# A nanobody against Peptidase M15C domain-containing protein

The target is Peptidase M15C domain-containing protein, possibly a single domain of it: MTLSEKQQLFTVMVANLIHWAEEHGYRLTFGEAYRTPEQAALNAKKGSGITNSLHTQRLAVDFNLFVNGQYKTNTADYLPLGEYWESLGGTWGGRFKSRPDGNHFSLEHNGVR

The starting nanobody, numbered sequentially along the chain like the target: EVQLVESGGGLVQPGGSLRLSCAASGFRNFPFAMSWVRQAPGKGLEWIGRIDAVGKAYYNPSLKSLVTISRDNSKNTLYLQMNSLRAEDTATYYCAKDKPGVSPGSYSIGDLDYWGQGTTVTVSS

The two are predicted to dock like this:
């Protein structure tokens, strides 16, 4: 699968996540989606990110979750979305060992999550 | 209307090979995880394997060496390649849509929420 084919699949998988979330009473707003290489380099210099982040390749998106009008801030609150995303073959940031990130939904590429 | 339509079944000699296809149409949420399941005459359902939307396949350990599952998302089509076929592989073969949230590597008939009509494979000398 070429990079552009992965990016197209990722886009459709994100659409499916949004629709599934709406059907189950989960409301979402976008966090970060695409990150420019310049911003990723700046973040890496500051120690707040990595230069080869999947956000720079259009293979990651962050979401903010609201349930019954309440903003959810704990990784565990995102578990239902995370499990749905994993059932498609995606990588959910809530499984990350050193820094769980429940907002993060990605498609693994060249060993990067 | 949503449909899963299996094809490619038929008569094959022992030791032969066969490739089954499953065409998905009418689904708004394609691609999704899908499974192959079979039922031999007079027997229960047997899960063969699962493939996720990104093309990673998971197999029933007892069938792992005999089958290969693949997909072509550009054609909305799922495939089952079967090799070294035996008389005991005679069955009706179904493709099915997996329920969302099923753990990777899990296999359970109860997690399948939409089924095709099946295609019959007969292995006979």
């Amino acid at each position: 699968m070429t990079l552009s084919e992965k990016q197209q699949l990722f886009t459709v998988m994100v659409a499916n996540l949004i629709h599934w979330a709406e059907e189950h009473g989960y409301r979402l707003t976008f966090g970060e989606a695409y990150r420019t290489p310049e911003q990723a380099a700046l973040n890496a210099k500051k120690g707040s990110g990595i230069t080869n982040s999947l956000h720079t390749q259009r293979l990651a998106v962050d979401f903010n979750l609201f349930v019954n009008g309440q903003y959810k801030t704990n990784t565990a609150d995102y578990l239902p979305l995370g499990e749905y995303w994993e059932s498609l073959g995606g990588t959910w940031g809530g499984r990350f060992k050193s820094r769980p990130d429940g907002n993060h939904f990605s498609l693994e590429h060249n060993g990067v999550r | 209307e949503v449909q899963l339509v299996e094809s490619g079944g038929g008569l094959v000699q022992p030791g032969g090979s066969l490739r089954l296809s499953c065409a998905a149409s009418g689904f708004r949420n394609f691609p999704f995880a899908m499974s192959w399941v079979r039922q031999a005459p007079g027997k229960g359902l047997e899960w063969i394997g699962r493939i996720d939307a990104v093309g990673k396949a998971y197999y029933n350990p007892s069938l792992k060496s005999l089958v290969t599952i693949s997909r072509d998302n550009s054609k909305n089509t799922l495939y089952l390649q079967m090799n070294s076929l035996r008389a005991e592989d005679t069955a009706t073969y179904y493709c099915a849509k997996d329920k969302p949230g099923v753990s990777p590597g899990s296999y359970s008939i109860g997690d399948l929420d939409y089924w095709g009509q099946g295609t019959t494979v007969t292995v006979s000398s």

Every structure and binding outcome here comes from calculation rather than experiment.

## CDR1, CDR2 and the target's helices

The first variant, Pro31→Val + Asp52→Asn + Val102→Thr, is predicted to bind better than the starting nanobody. In CDR1, Pro31 rests on target Leu9, whereas Val31 lies against target Val12, Met13 and Asn16 along the same helix. Asn52 keeps the aspartate's contact with target Gly89 but not Leu88, and Thr102 makes no lasting contact. Valine plausibly suits this largely nonpolar helix face, although the three substitutions share the credit. All are carried forward into the parent, the best design so far, on which the next variant is built.

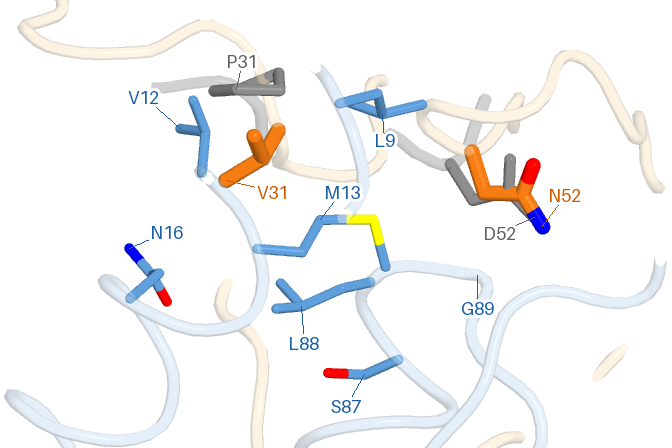
Pro31→Val and Asp52→Asn, with old side chains in gray, new ones in orange, and target residues including Leu9, Val12, Met13 and Gly89 in blue. Each close-up shows one of several predicted models, with close polar atoms joined by dashes; a bond that most other predictions lack is treated as absent in the text.

The calculation disfavors Phe32→Leu + Ala53→Phe + Val54→Gln. The binder settles differently: residue 32 moves from target Leu88 to Val12, Met13 and Asn16, while binder Val31 loses Val12 and Met13. Phe53 reaches target Met1, but Gln54 gives up target Leu107. The new contacts seem not to repay those displaced. As with any disfavored variant, the parent stays unchanged.

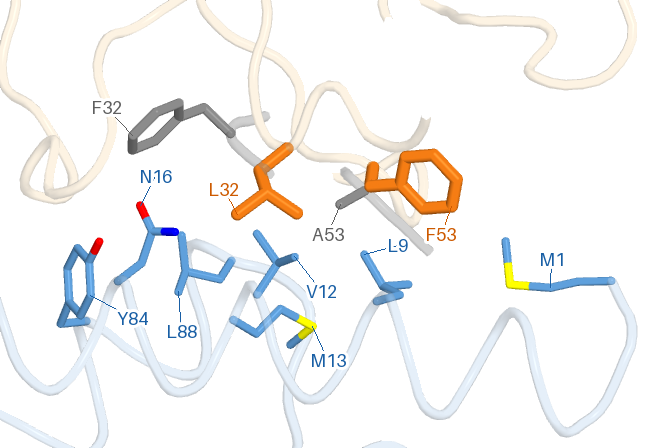
Phe32→Leu and Ala53→Phe near target Met1, Leu9, Val12, Met13, Asn16 and Leu88.

Asn52→Leu + Pro100→Asp is favored and becomes the parent. Both new side chains make only light contact, Leu52 around target Ser87 to Gly89 and Asp100 at target Tyr84. Elsewhere, binder Val31 gains target Leu9 and binder Val54 gains target Met13, while losses include the hydrogen bond from binder Gly101 to target Ser87. Any benefit may therefore be indirect, through better seating of the two valines.

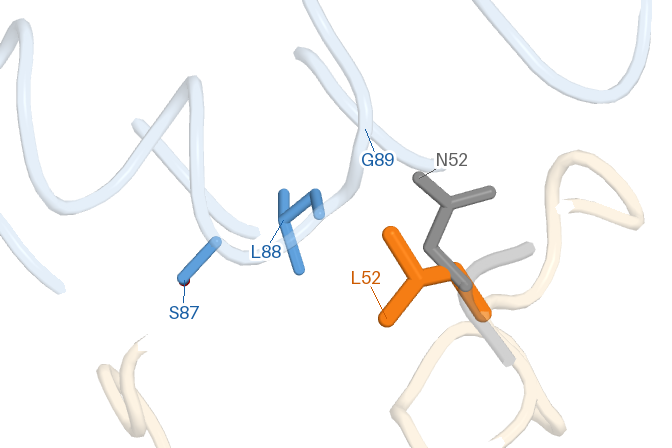
Asn52→Leu beside target Ser87, Leu88 and Gly89.

## Around target His19

With Arg28→Asn + Pro104→Lys, predicted binding is much worse. Arg28 lies against target His19, a contact that the shorter asparagine does not keep. Pro104 only grazes target Glu86, and lysine finds no stable partner despite that residue's opposite charge. Losing His19 is a plausible cost, but so is removing a proline that may stiffen CDR3.

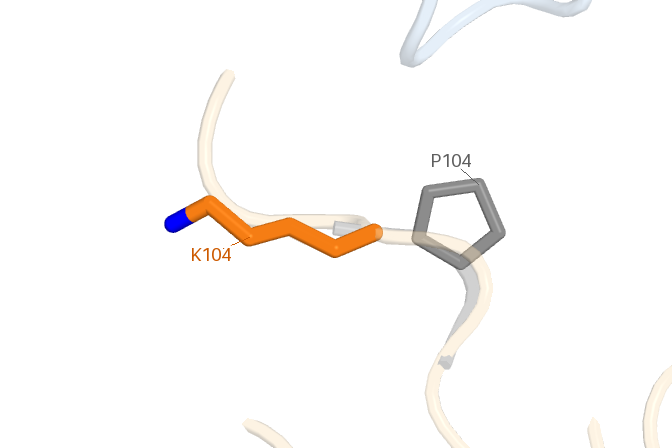
Pro104→Lys, with no target residue near enough to be drawn.

Arg28→Thr + Asn29→Thr + Val54→Gln is strongly disfavored. The variant cannot be placed reliably on the target, so only the parent's contacts can be read. There, Arg28 meets target His19, Asn29 hydrogen-bonds to target Asn16, and Val54 sits among target Leu9, Met13, Gly89 and Leu107. Disturbing both loops at once may remove too much support.

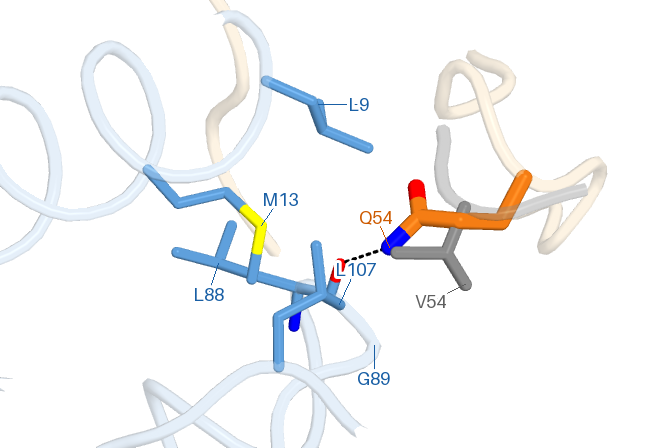
Val54→Gln among target Leu9, Met13, Leu88, Gly89 and Leu107.

## Target Leu88 and its neighbors

The single substitution Ala33→Val is predicted to improve binding and is carried forward. Ala33 has no persistent contact, and Val33 merely brushes target Ser87 and Leu88. The clearer change is in CDR2: binder Leu52 and Ala53 now rest against target Leu88, and Ala53 forms a backbone-to-backbone hydrogen bond with it. The gain belongs to valine, which probably acts by positioning the neighboring loop. A residue can matter while hardly meeting the target itself.

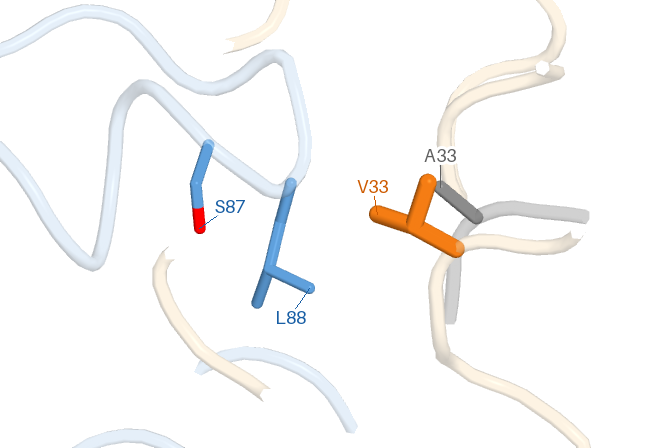
Ala33→Val next to target Ser87 and Leu88.

Val31→Ile + Phe32→Tyr + Tyr107→Asp is predicted to bind much worse than this new parent. Ile31 keeps the helix contacts and, like Tyr32, presses on target Leu88. Binder residue 107 stays off the target in either form. Meanwhile, binder Leu52 and Ala53 lose their hold on Leu88, including Ala53's backbone hydrogen bond. The larger CDR1 side chains may be crowding CDR2 out.

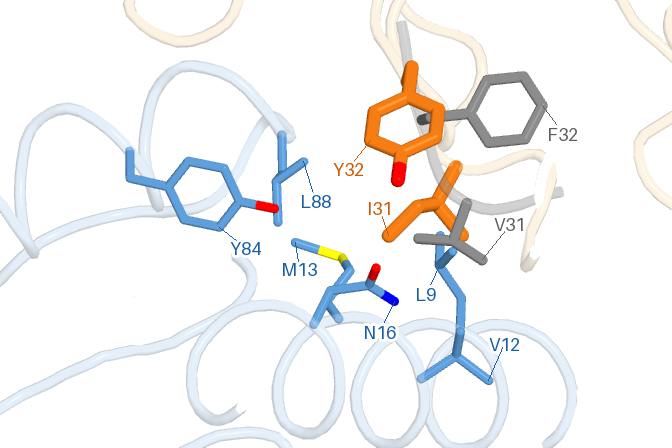
Val31→Ile and Phe32→Tyr with target Leu9, Val12, Met13, Asn16, Tyr84 and Leu88.

The calculation also strongly disfavors Val33→Tyr + Ala53→Met + Thr102→Ser. No trustworthy arrangement of the complex emerges. In the parent, Val33 and Ala53 are both close to target Leu88, while Thr102 skims target Ser87. Two much larger side chains may not fit where the backbones approach so closely, though there are no new contacts to confirm this.

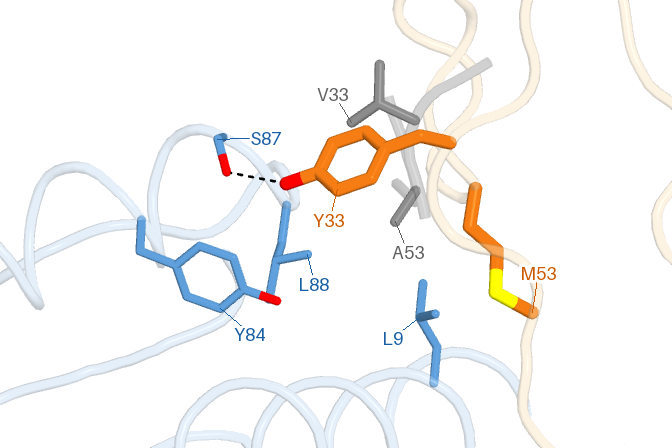
Ala53→Met and Val33→Tyr near target Leu9, Tyr84, Ser87 and Leu88.

For Asn29→Arg + Ala53→Val, the prediction is much weaker binding. Val53 retains the backbone bond to target Leu88 and adds contacts with target Leu9 and Met13, but binder Val31 loses those same residues. Arg29 stays on target Val12 without the asparagine's hydrogen bond to Asn16, and binder Arg28 leaves target His19. What one position gains here appears to come at another's expense.

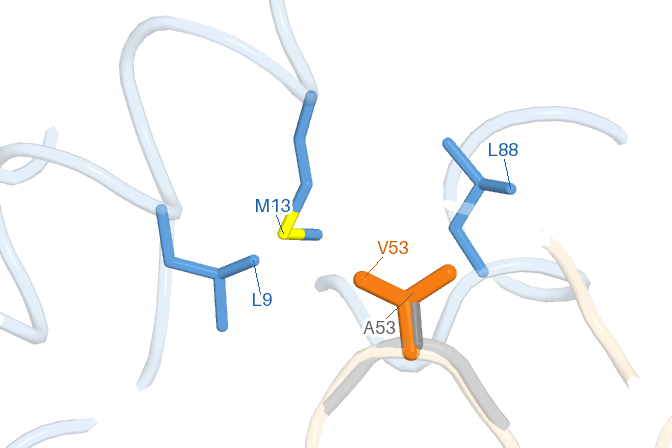
Ala53→Val with target Leu9, Met13 and Leu88.

Leu52→Ser + Pro104→Met is disfavored. Met104 makes firmer contact with target Ser87 than proline does, but the small, polar Ser52 only grazes target Leu88, against which leucine rests. The lost nonpolar contact between the two leucines may outweigh what CDR3 adds.

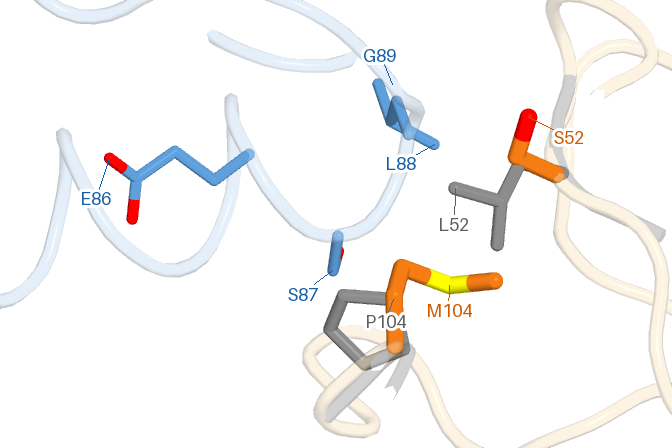
Leu52→Ser and Pro104→Met along target Glu86, Ser87, Leu88 and Gly89.

## The patch at target Met13, Gly89 and Leu107

Ala53→Ser + Val54→Asn is expected to bind far worse. Both new residues form hydrogen bonds to the target backbone, Ser53 at Leu88 and Asn54 at Gly89. However, the parent's backbone-to-backbone bonds with Leu88 disappear, as do Val54's contacts with target Met13 and Leu107. Binder Arg28 also slips off target His19. Polar groups must shed water to enter an interface, so their new bonds may be poor compensation for the lost nonpolar contact.

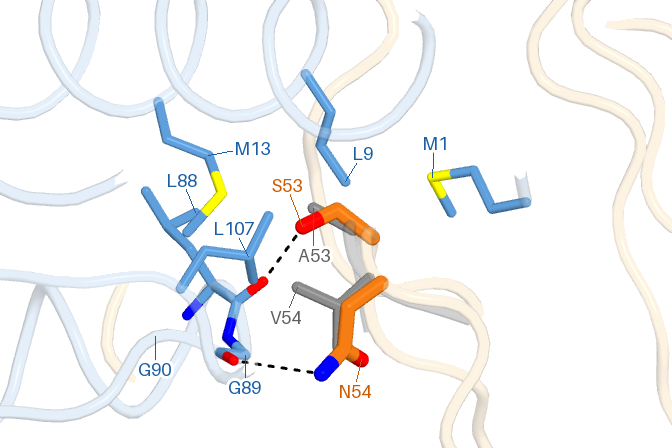
Val54→Asn and Ala53→Ser amid target Leu9, Met13, Leu88, Gly89 and Leu107.

Predicted binding falls with Arg28→Ser + Val54→Ser + Thr102→Leu. Ser54 preserves the backbone bond to target Leu88 and the contact with Gly89, yet misses target Met13 and Leu107. Ser28 loses arginine's contact and hydrogen bond with target His19, and Leu102 brushes target Ser87 just as threonine does. Either serine could account for the decline.

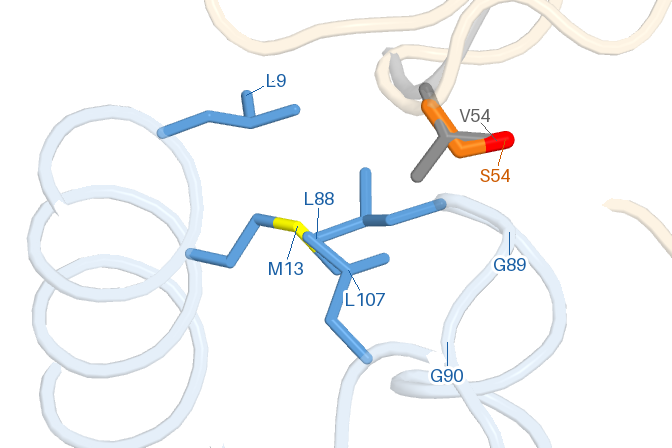
Val54→Ser with target Met13, Leu88, Gly89, Leu107 and their neighbors.

## The helix face from target Leu9 to His19

Val31→Met + Asp100→Met is heavily disfavored, and the calculation finds no dependable placement for it. In the parent, Val31 fits against target Leu9, Val12 and Met13, with a hydrogen bond from its backbone to target Asn16, while Asp100 lies on target Tyr84. Methionine is nonpolar but longer and more flexible than valine, so shape may be at issue. The substitution at 100 could equally contribute.

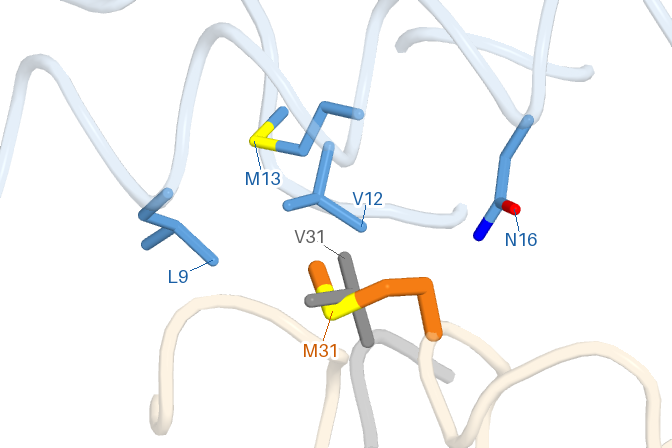
Val31→Met by target Leu9, Val12, Met13 and Asn16.

On its own, Val31→Lys is predicted to bind worse. Lysine keeps the backbone bond to target Asn16 and still meets Leu9 and Val12, presumably through the hydrocarbon part of its side chain. It loses target Met13, however, and binder Val54 loses target Leu107. A long, charged residue appears to be only a partial stand-in for valine.

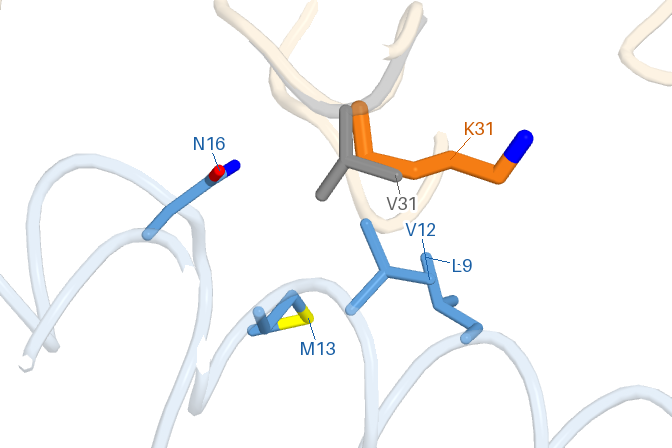
Val31→Lys with target Leu9, Val12, Met13 and Asn16.

Arg28→Gln + Val31→Tyr fares much worse than the parent in the calculation. Like lysine, Tyr31 retains target Leu9, Val12 and Asn16 but not Met13, and binder Val54 again parts from target Leu107. In addition, Gln28 makes only glancing contact with target His19. The larger penalty could reflect the bulky ring, the missing arginine or both.

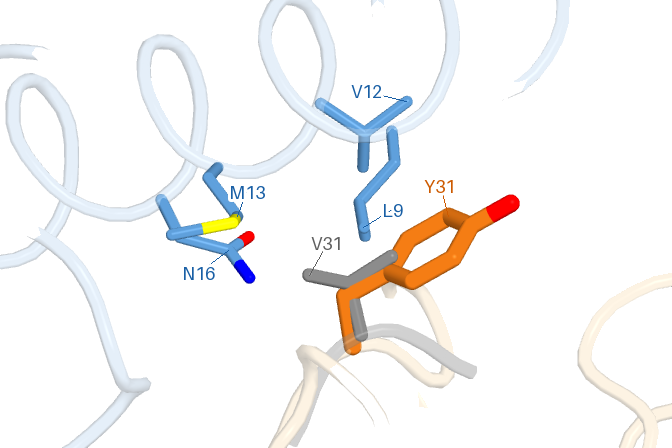
Val31→Tyr beside target Leu9, Val12, Met13 and Asn16.

## Across the three loops

Arg28→Lys + Phe32→His + Gly101→Ile is strongly disfavored. Lys28 keeps the positive charge but scarcely reaches target His19. His32 lightly touches target Tyr84 and Leu88, and Ile101 grazes target Glu86 in place of Tyr84 and Ser87. The nanobody also moves, breaking the backbone bonds from binder Val31 to target Asn16 and from binder Ala53 to target Leu88. With so much rearranged, the penalty cannot be assigned to one substitution.

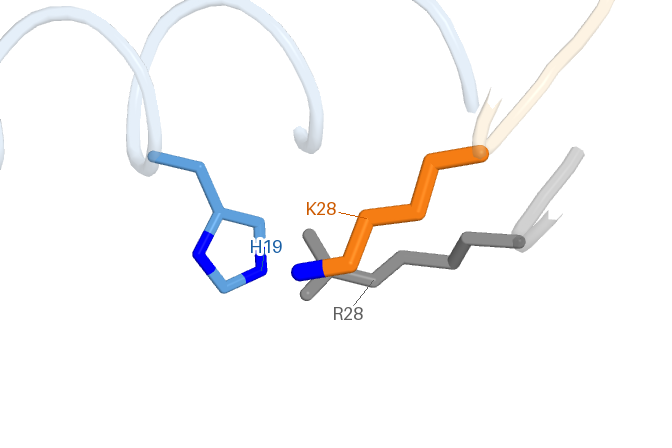
Arg28→Lys next to target His19.

Much poorer binding is predicted for Leu52→Tyr + Val54→Asn + Thr102→Ser. The modelled complex is too uncertain to interpret. The variant replaces the leucine that rests on target Leu88 and the valine that reaches target Met13 and Leu107, so added bulk and polarity in CDR2 are likelier causes than the modest change at binder position 102.

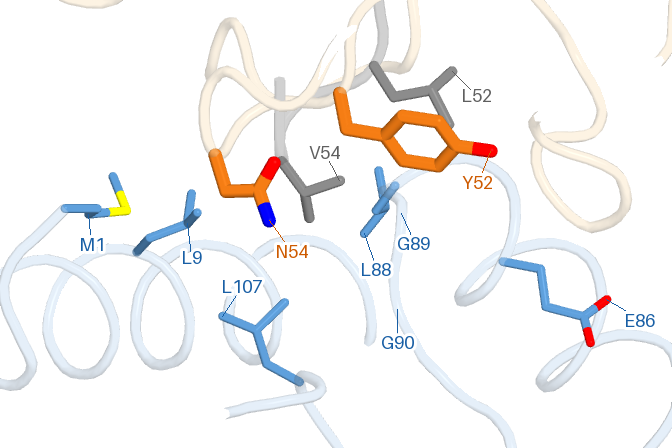
Val54→Asn and Leu52→Tyr near target Leu9, Glu86, Leu88, Gly89 and Leu107.

Val31→Asn, made alone, is strongly disfavored by the calculation. Locally it looks reasonable: Asn31 keeps target Val12, Met13 and the bond to Asn16, and trades nonpolar contact with target Leu9 for a hydrogen bond to its backbone. Yet binder Leu52 and Ala53 come away from target Leu88, and Ala53's backbone bond is lost. A polar residue in this part of CDR1 seems to unsettle CDR2 as well.

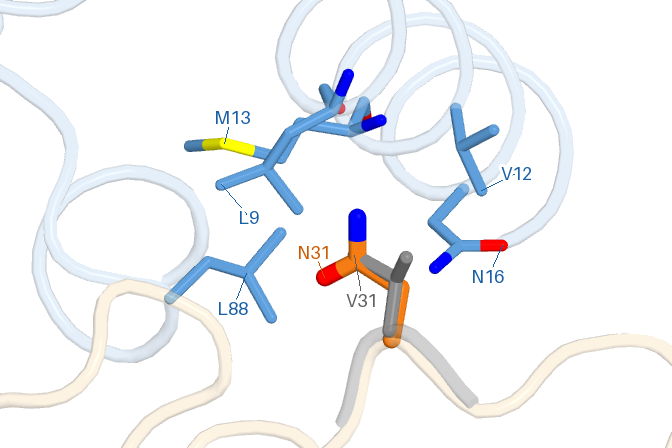
Val31→Asn among target Leu9, Val12, Met13, Asn16 and Leu88.

## The whole interface

The best design overall carries Pro31→Val + Ala33→Val + Asp52→Leu + Pro100→Asp + Val102→Thr. It is predicted to bind far better than the starting nanobody, and its interface is modelled with confidence.

Its sequence: EVQLVESGGGLVQPGGSLRLSCAASGFRNFVFVMSWVRQAPGKGLEWIGRILAVGKAYYNPSLKSLVTISRDNSKNTLYLQMNSLRAEDTATYYCAKDKDGTSPGSYSIGDLDYWGQGTTVTVSS

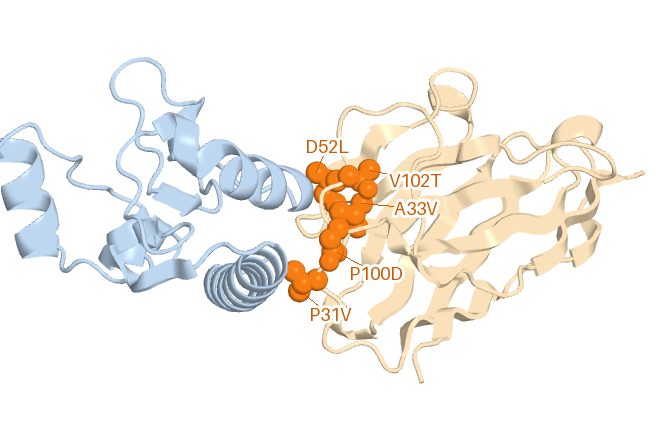
The final complex, with the target in pale blue, the binder in pale orange and side chains that differ from the start as orange spheres.

The predictions favor compact nonpolar side chains on the target surface formed by Leu9, Val12, Met13, Leu88 and Leu107. The evidence is clearest for binder Val31, where lysine and asparagine are each disfavored alone, and for Val33, which improves on alanine, apparently by helping to seat CDR2. In that loop, the favored arrangement has Leu52 on target Leu88, a small alanine at 53, and Val54 against target Met13, Gly89 and Leu107. The backbones of binder residues 53 and 54 both hydrogen-bond to that of target Leu88.

Around this core, the predictions favor keeping the binder's polar residues: Arg28 at target His19, Asn29 at target Asn16 and Asp100 at target Tyr84. These preferences, like those in CDR2, are less certain because they rest on variants with several substitutions.

The calculation tends to disfavor extra bulk at binder positions 31 and 53, polar side chains at 31 and 54, and replacement of Arg28. An added contact or hydrogen bond is a poor guide by itself, since the favored design holds CDR1 on the helix face and CDR2 against target Leu88 at the same time.